Researcher: The target is a lipocalin-like domain-containing protein from the Chryseobacterium group: MKKIILPCISLLLLSCNSDNEEIQSENNLIGKWKMANTIVISGTDKTTVLKEYLPDDCKQKSSYEYTTGNKYITNDYNMINSECVLKSSTRDYIYNQTDKTLKVENITANILELSKSNFVLLAPDNYDYNSDGVQDYLKYIFVK

The starting design is a 63-residue minibinder: MDPKDQRFRVGGVEYSAPDLHFRLSEMAFDQPVELDVDPDGPQLSREQFERLARQFGIRAEPV

Structure prediction before any mutation:
């Protein structure tokens, strides 16, 4: 009688669990992100950098979280009338991995990069920053 | 005057129109901003810009 045949070892459940875990590489969106930069991209070619906006000290407090329950949770800090004001919200998101899009309510953004530590979105801003007659885009750079 | 050259003072700080628009877009990140602007038309007028700023409780004064 060999007590060395531990039920834990013979529990292929641990092996099965390992075989089913692809979350790290396939679902990097899940978690809490910080805004690192916002870049104005020319709408004419969708590649030319027109301007960069670094977050100020207030904006740096913000966080943008995506949950496994498809909730987009924001704690968004902005300077309003010389005060750093928090506004929190929770909304549903739709992540389309095949199309590389992220949709929240009526806004759809293209995902340009999504890794463990970098998350880059491109979304229309409906403003012509350089007066060339074409509305431009914002590229948001998030980090963990 | 090119509308992009219009300056605004907000809380003692002077902004170009594009910079102030970005600040307003940044504040609206959490919620939809309804701009009463023709999508095929010119950029925001001074009055439209002041209306948007008022939506967020901000007093923007043209310079």

What is the site like?

Modeller: It is mostly strands, with hydrophobic and aromatic residues such as Met35, Tyr64, Ile107, Leu121 and Tyr140 among charged ones such as Lys51 and Asp76. A target loop spanning Asp125 to Gln135 also contributes. The starting binder has no reliable placement on the target. Structures and outcomes here are computed, not measured, so every verdict on binding is a prediction from a modelled interface.

Researcher: Call the best design so far the reference. Would ordering p.Ala17Val give me a better binder than I have now?

Modeller: No, a worse one is predicted. Valine's branched side chain may suit the binder's first helix less well than alanine, but neither design docks reliably enough to read contacts.

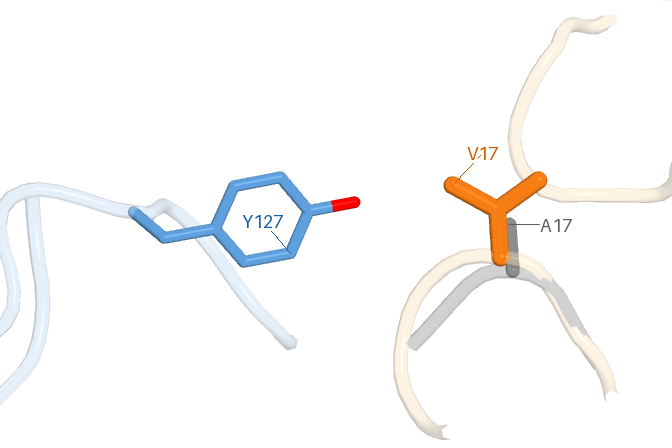
The p.Ala17Val replacement, with the old side chain gray, the new one orange and target Tyr127 blue. Here and below, any dashes link polar atoms that lie close in one sampled model; some don't hold up in repeat predictions, and the text doesn't count them.

Researcher: Can you tell me whether p.His21Phe damages the interface?

Modeller: Yes, predicted binding suffers. This first-helix position loses its ability to make side-chain hydrogen bonds, although without a dependable pose I cannot tie the result to that.

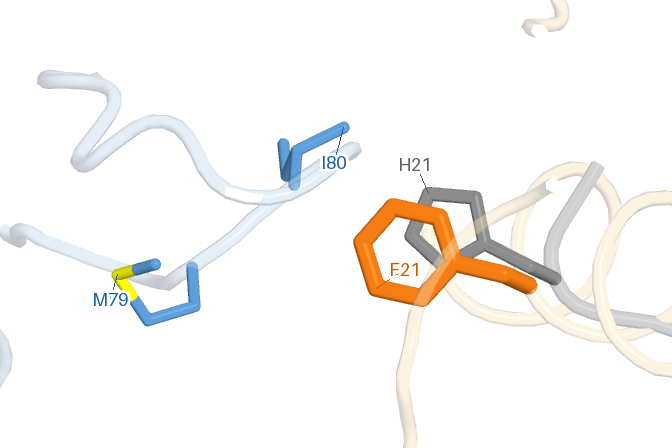
The p.His21Phe replacement near target Met79 and Ile80, with the old binder laid onto the new pose.

Researcher: Is the p.Glu26Tyr mutant a stronger binder?

Modeller: No, it is predicted to be weaker. A bulky aromatic ring replaces an acid on the first helix. The binder's placement stays uncertain, so contacts offer no explanation.

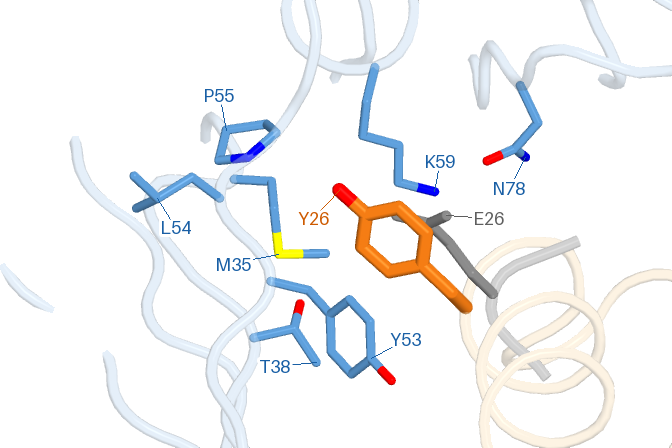
The p.Glu26Tyr replacement with target Met35, Thr38, Tyr53 and Lys59.

Researcher: Is p.Asp19Glu an upgrade?

Modeller: No, a predicted downgrade. This first-helix side chain keeps its charge and grows by one carbon. With no settled pose the cause is unclear, and the starting design remains the reference.

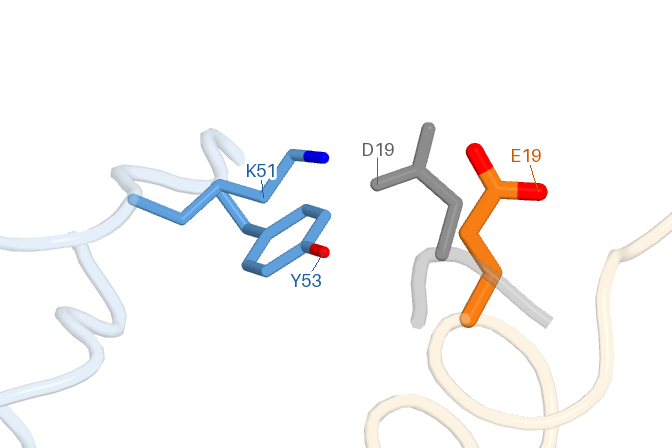
The p.Asp19Glu replacement with target Lys51 and Tyr53.

Researcher: Would p.Asp30Leu + p.Pro42Lys strengthen how the binder grips the target?

Modeller: Yes, predicted binding strengthens greatly, and this mutant becomes the reference. The binder now has a well-defined pose. Its Leu30, on the first helix, rests against target Met35, Tyr64, Asp76 and Phe142, with a backbone hydrogen bond to Tyr72. Its loop residue Lys42 only grazes target Asn126 and Gln135. Removing a negative charge beside Asp76 plausibly helps, but this mutant cannot divide the credit between the replacements.

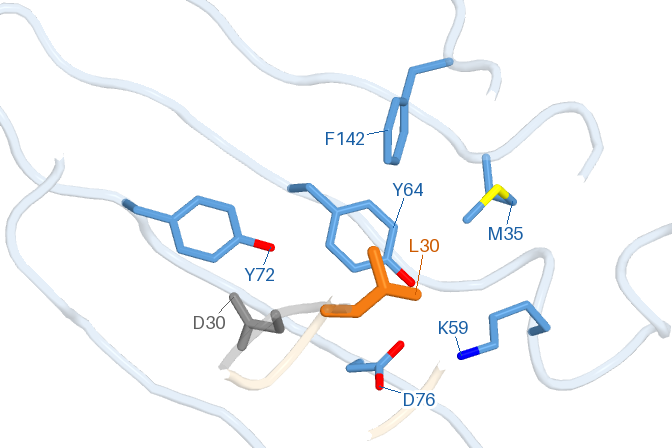
The p.Asp30Leu replacement among target Met35, Tyr64, Asp76 and Phe142, with the old binder laid onto the new pose.

Researcher: Would ordering p.Gln31Ile give me a better binder?

Modeller: No, a far worse one is predicted. Binder Gln31, on the first helix, hydrogen-bonds to target Asp76 and lies against both it and Lys87. With isoleucine, the defined pose is lost. I infer that these charged neighbours need a polar partner, since isoleucine's side chain cannot donate a hydrogen bond.

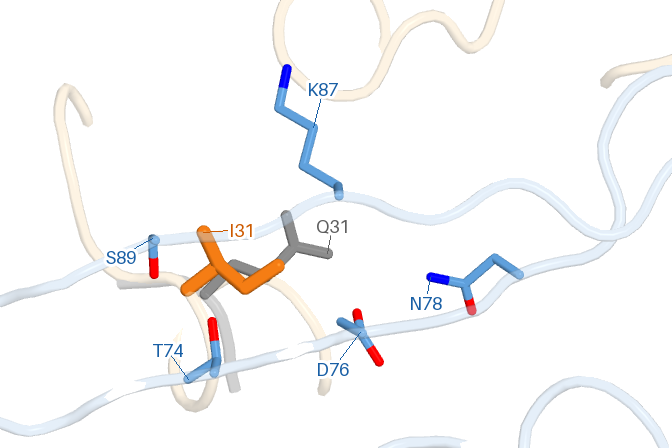
The p.Gln31Ile replacement with target Thr74, Asp76 and Lys87.

Researcher: Does p.Leu30Asp damage the interface?

Modeller: Yes, predicted binding suffers badly. The pose becomes unreliable, and leucine's contacts with target Met35, Tyr64 and Phe142 go with it. Binder Lys42 is still present, so it is not enough alone, and the change at position 30 matters. A carboxylate probably fares poorly in a partly hydrophobic pocket beside target Asp76. Leu30 stays.

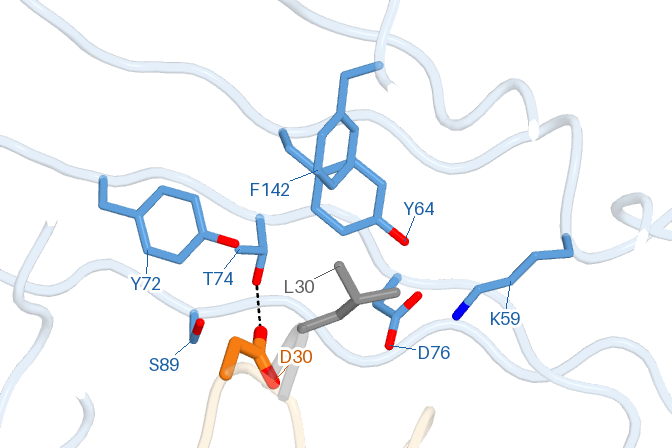
The p.Leu30Asp replacement with target Tyr64, Tyr72, Asp76 and Phe142.

Researcher: Is the p.Pro32Ala mutant a stronger binder?

Modeller: Yes, it is predicted to be much stronger, and becomes the reference. In the loop just after the first helix, proline touches target Arg91 and Val104, whereas alanine keeps only Val104. Elsewhere, binder Glu34 meets target Asn106, and binder Lys42 settles against target Gln135 and hydrogen-bonds to the backbone of Gly133. Binder Gly57 loses its backbone bond to target Asn81. Releasing proline's constraint on the backbone may let the following loop fit better.

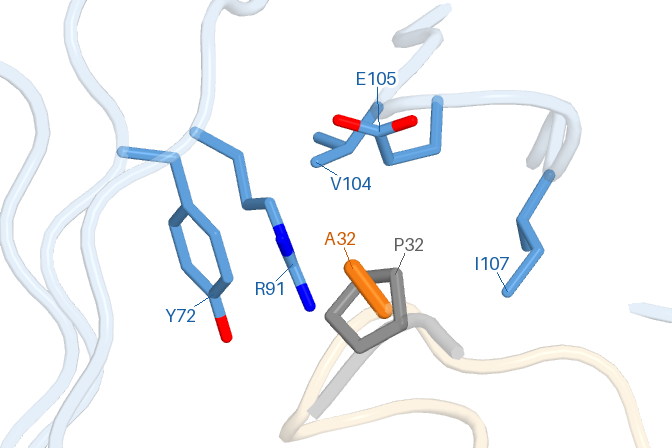
The p.Pro32Ala replacement with target Arg91 and Val104.

Researcher: Is p.Phe29Ile an upgrade?

Modeller: No, a computed downgrade. Binder Phe29 extends from the first helix across target Ile107, Ala109, Leu121, Ala123 and Tyr140, while isoleucine reaches only Tyr140. Binder Gln43 gains a hydrogen bond to target Tyr127, but binder Glu26 and Lys42 lose their packing with target Tyr140 and Gln135, respectively. This hydrophobic patch seems to need the ring's reach and breadth.

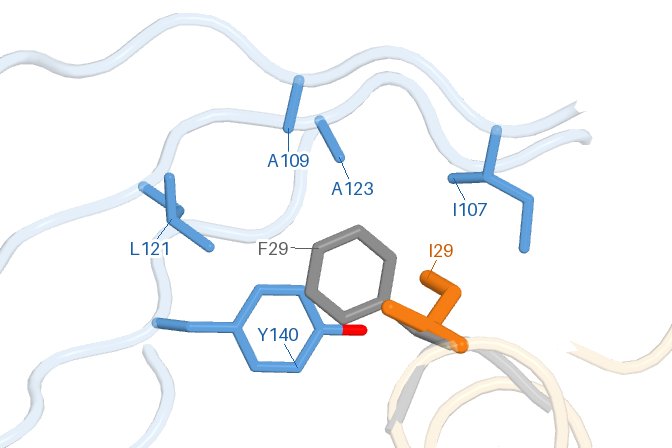
The p.Phe29Ile replacement with target Ile107, Ala109, Leu121, Ala123 and Tyr140.

Researcher: Would p.Met1Gln strengthen the grip?

Modeller: No, predicted binding stays roughly where it is. Neither residue makes lasting contact with the target from the binder's amino terminus, so the added polarity probably has nothing to act on. Met1 stays.

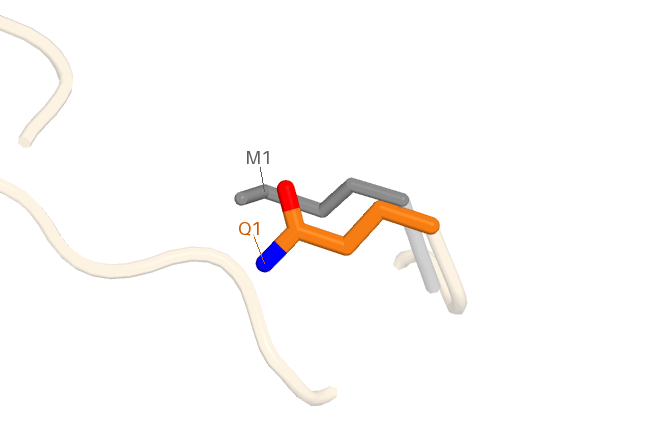
The p.Met1Gln replacement, with no target residue close enough to draw.

Researcher: Would ordering p.Pro18Asp + p.Met27Leu give me a better binder?

Modeller: No, an equivalent one is predicted. Both positions are on the binder's first helix. Asp18 keeps proline's contact with target Tyr127 and Tyr129 and adds a hydrogen bond to Tyr127, as does binder Gln43. Leu27 lies against target Asn78, just as methionine does. The new bonds may only repay the cost of taking polar groups out of water, though the replacements could also offset each other. Neither is carried forward.

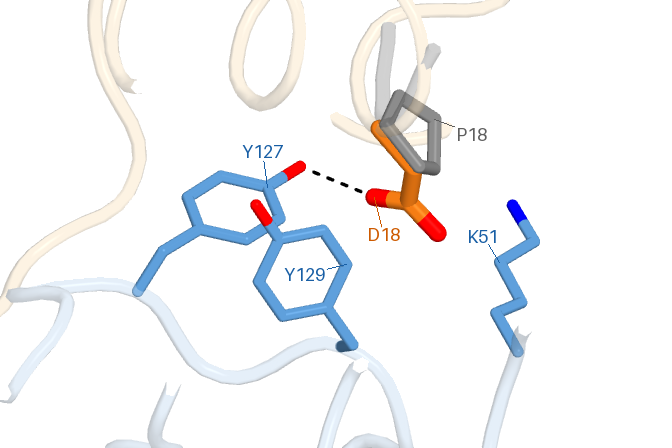
The p.Pro18Asp replacement with target Lys51, Tyr127 and Tyr129.

Researcher: Can you tell me whether p.Phe49Ile harms the interface?

Modeller: Binding is predicted to hold. Phenylalanine on the binder's second helix only brushes target Tyr127, and isoleucine has no persistent contact. Binder Gln43 gains packing against Tyr127, while binder Lys42 loses its bond to target Gly133 and its contact with Gln135. Position 49 appears peripheral, and the reference is unchanged.

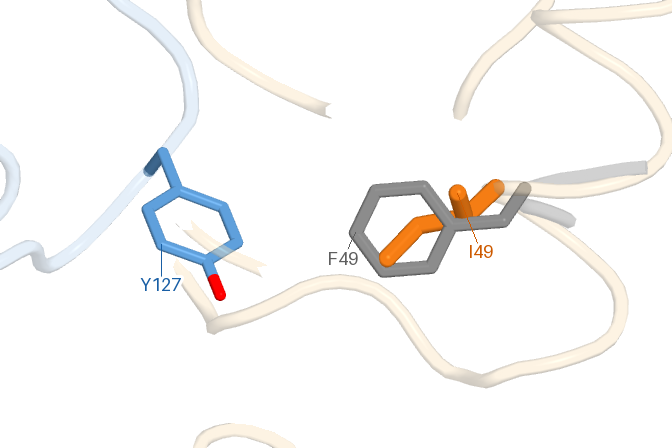
The p.Phe49Ile replacement with target Tyr127.

Researcher: Is the p.Gly41Ala mutant a stronger binder?

Modeller: Yes, it is modelled as stronger, and becomes the reference. The backbone of this loop glycine hydrogen-bonds to target Asn126 and Gln135, and alanine keeps only the Gln135 bond. However, new hydrogen bonds join binder His21 to target Tyr129, the backbone of binder Asp40 to target Gln135, and binder Gln43 to target Tyr127. Binder Lys42 stops leaning on Gln135. Alanine is less flexible than glycine and may steady the loop in a shape that suits the target.

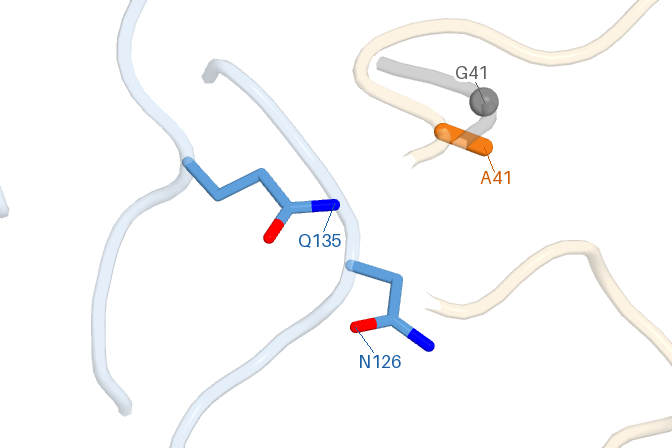
The p.Gly41Ala replacement with target Asn126 and Gln135.

Researcher: Is p.Asp40Ser an upgrade?

Modeller: No, more of a sidegrade in the prediction, so Asp40 stays. Either residue bonds to target Gln135 through the binder loop's backbone, which probably explains why losing the side-chain charge matters little.

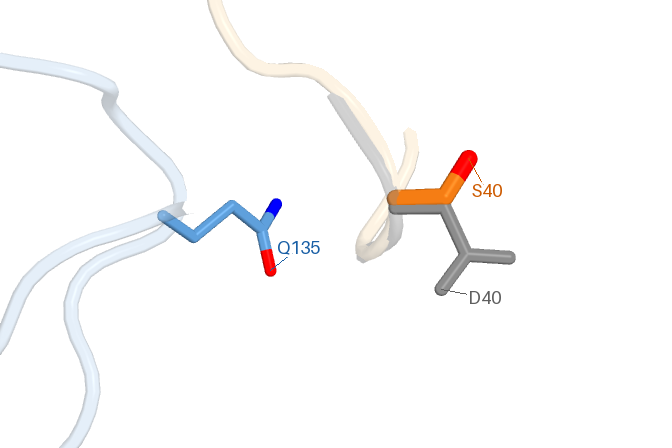
The p.Asp40Ser replacement with target Gln135.

Researcher: Would p.Leu30Asn tighten the binder's grip?

Modeller: No, modelled binding stays about level. Asparagine gives up leucine's contacts with target Met35 and Phe142, but still lies against Tyr64 and now hydrogen-bonds to it. The backbone bonds to target Tyr72 and Thr74 persist, and binder Glu26 gains packing with target Met35 and Lys59. Since asparagine is close to aspartate in shape, the trouble with aspartate here is probably its charge. The reference keeps leucine.

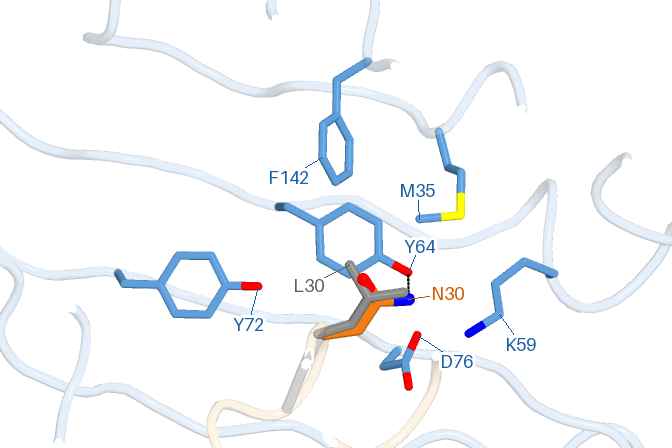
The p.Leu30Asn replacement with target Met35, Tyr64, Asp76 and Phe142.

Researcher: Would ordering p.Ala17Ile get me a better binder?

Modeller: No, a much worse one is expected. Both residues merely skim target Tyr127, but contacts shift elsewhere. Binder His21 loses its hydrogen bonds to target Asp125 and Tyr129, and binder Lys4 leaves target Ser131. New bonds link the backbones of binder Gly11 and Gly57 to target Ser82 and Asn81, respectively, and binder Glu26 to target Thr38. Like valine, isoleucine branches next to the backbone, which may disturb the first helix or its seating within the binder.

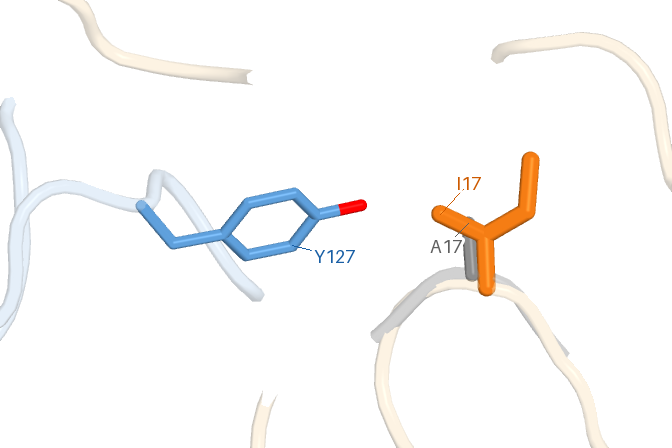
The p.Ala17Ile replacement with target Tyr127.

Researcher: Does p.Glu26Arg damage the interface?

Modeller: No, predicted binding holds. Binder Glu26 forms a salt bridge with target Lys59. Arginine puts a like charge near that lysine, but also lies along target Thr38 and Tyr140. That packing may compensate for the less favourable charge. Glu26 stays.

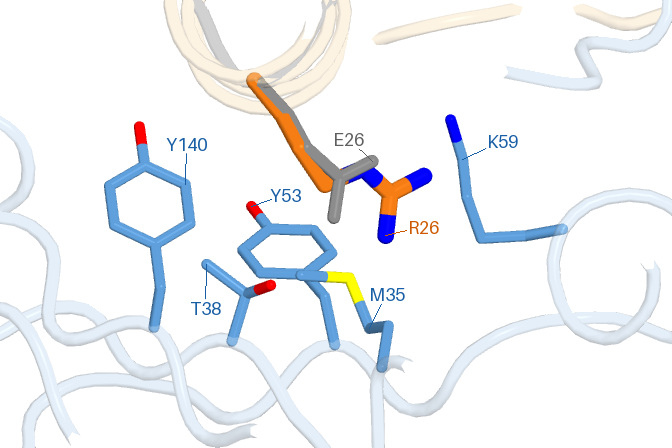
The p.Glu26Arg replacement with target Thr38, Lys59 and Tyr140.

Researcher: Is the p.Phe22Tyr mutant a stronger binder?

Modeller: No, it is predicted to bind about as well. Either ring reaches from the first helix to target Thr38, Tyr53, Tyr129 and Leu138. Tyrosine adds a hydrogen bond to Thr38, and binder Glu26 gains contact with target Met35. The shared ring seems to do the main work, and Phe22 stays.

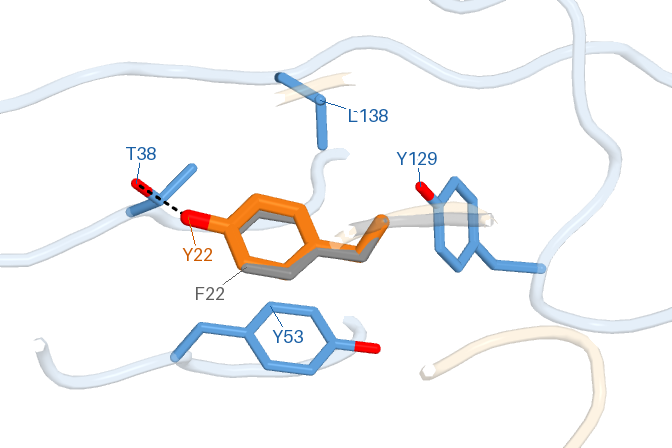
The p.Phe22Tyr replacement with target Thr38, Tyr53, Tyr129 and Leu138.

Researcher: Which design comes out best overall?

Modeller: The one carrying p.Asp30Leu + p.Pro32Ala + p.Gly41Ala + p.Pro42Lys, which has a confidently modelled interface and is predicted to bind far better than the start: MDPKDQRFRVGGVEYSAPDLHFRLSEMAFLQAVELDVDPDAKQLSREQFERLARQFGIRAEPV

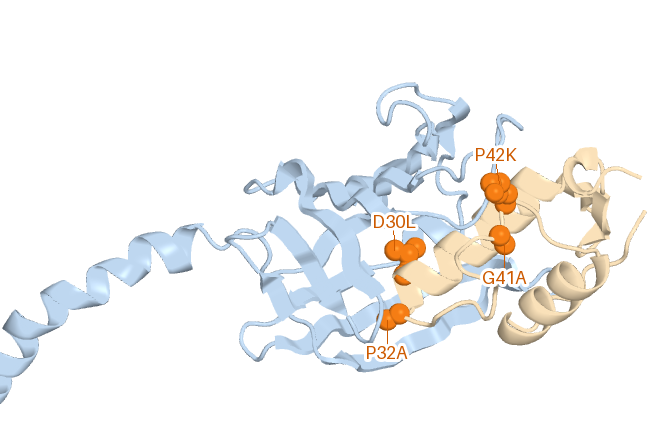
The whole final complex, with the target pale blue, the binder pale orange and side chains that differ from the start as orange spheres.

Researcher: What does this target want from a binder?

Modeller: The predictions favor an interface carried by the binder's first helix. That means an aromatic ring at position 22 against target Tyr53 and Leu138, and phenylalanine at 29 across the patch around target Ile107 and Leu121. Beside target Asp76, they favor an uncharged residue at binder position 30, either leucine or asparagine, and a hydrogen-bonding glutamine at 31.

In the binder's following loop, they favor alanine over proline at 32 and over glycine at 41, with the backbone bonding to target Gln135. Binder positions 1, 40 and 49 tolerate the replacements tried, as 26 does arginine, and an extra hydrogen bond does not by itself promise a gain.

Above all, the predictions advise against aspartate at 30, isoleucine at 29 or 31, and valine or isoleucine in place of the binder's small Ala17.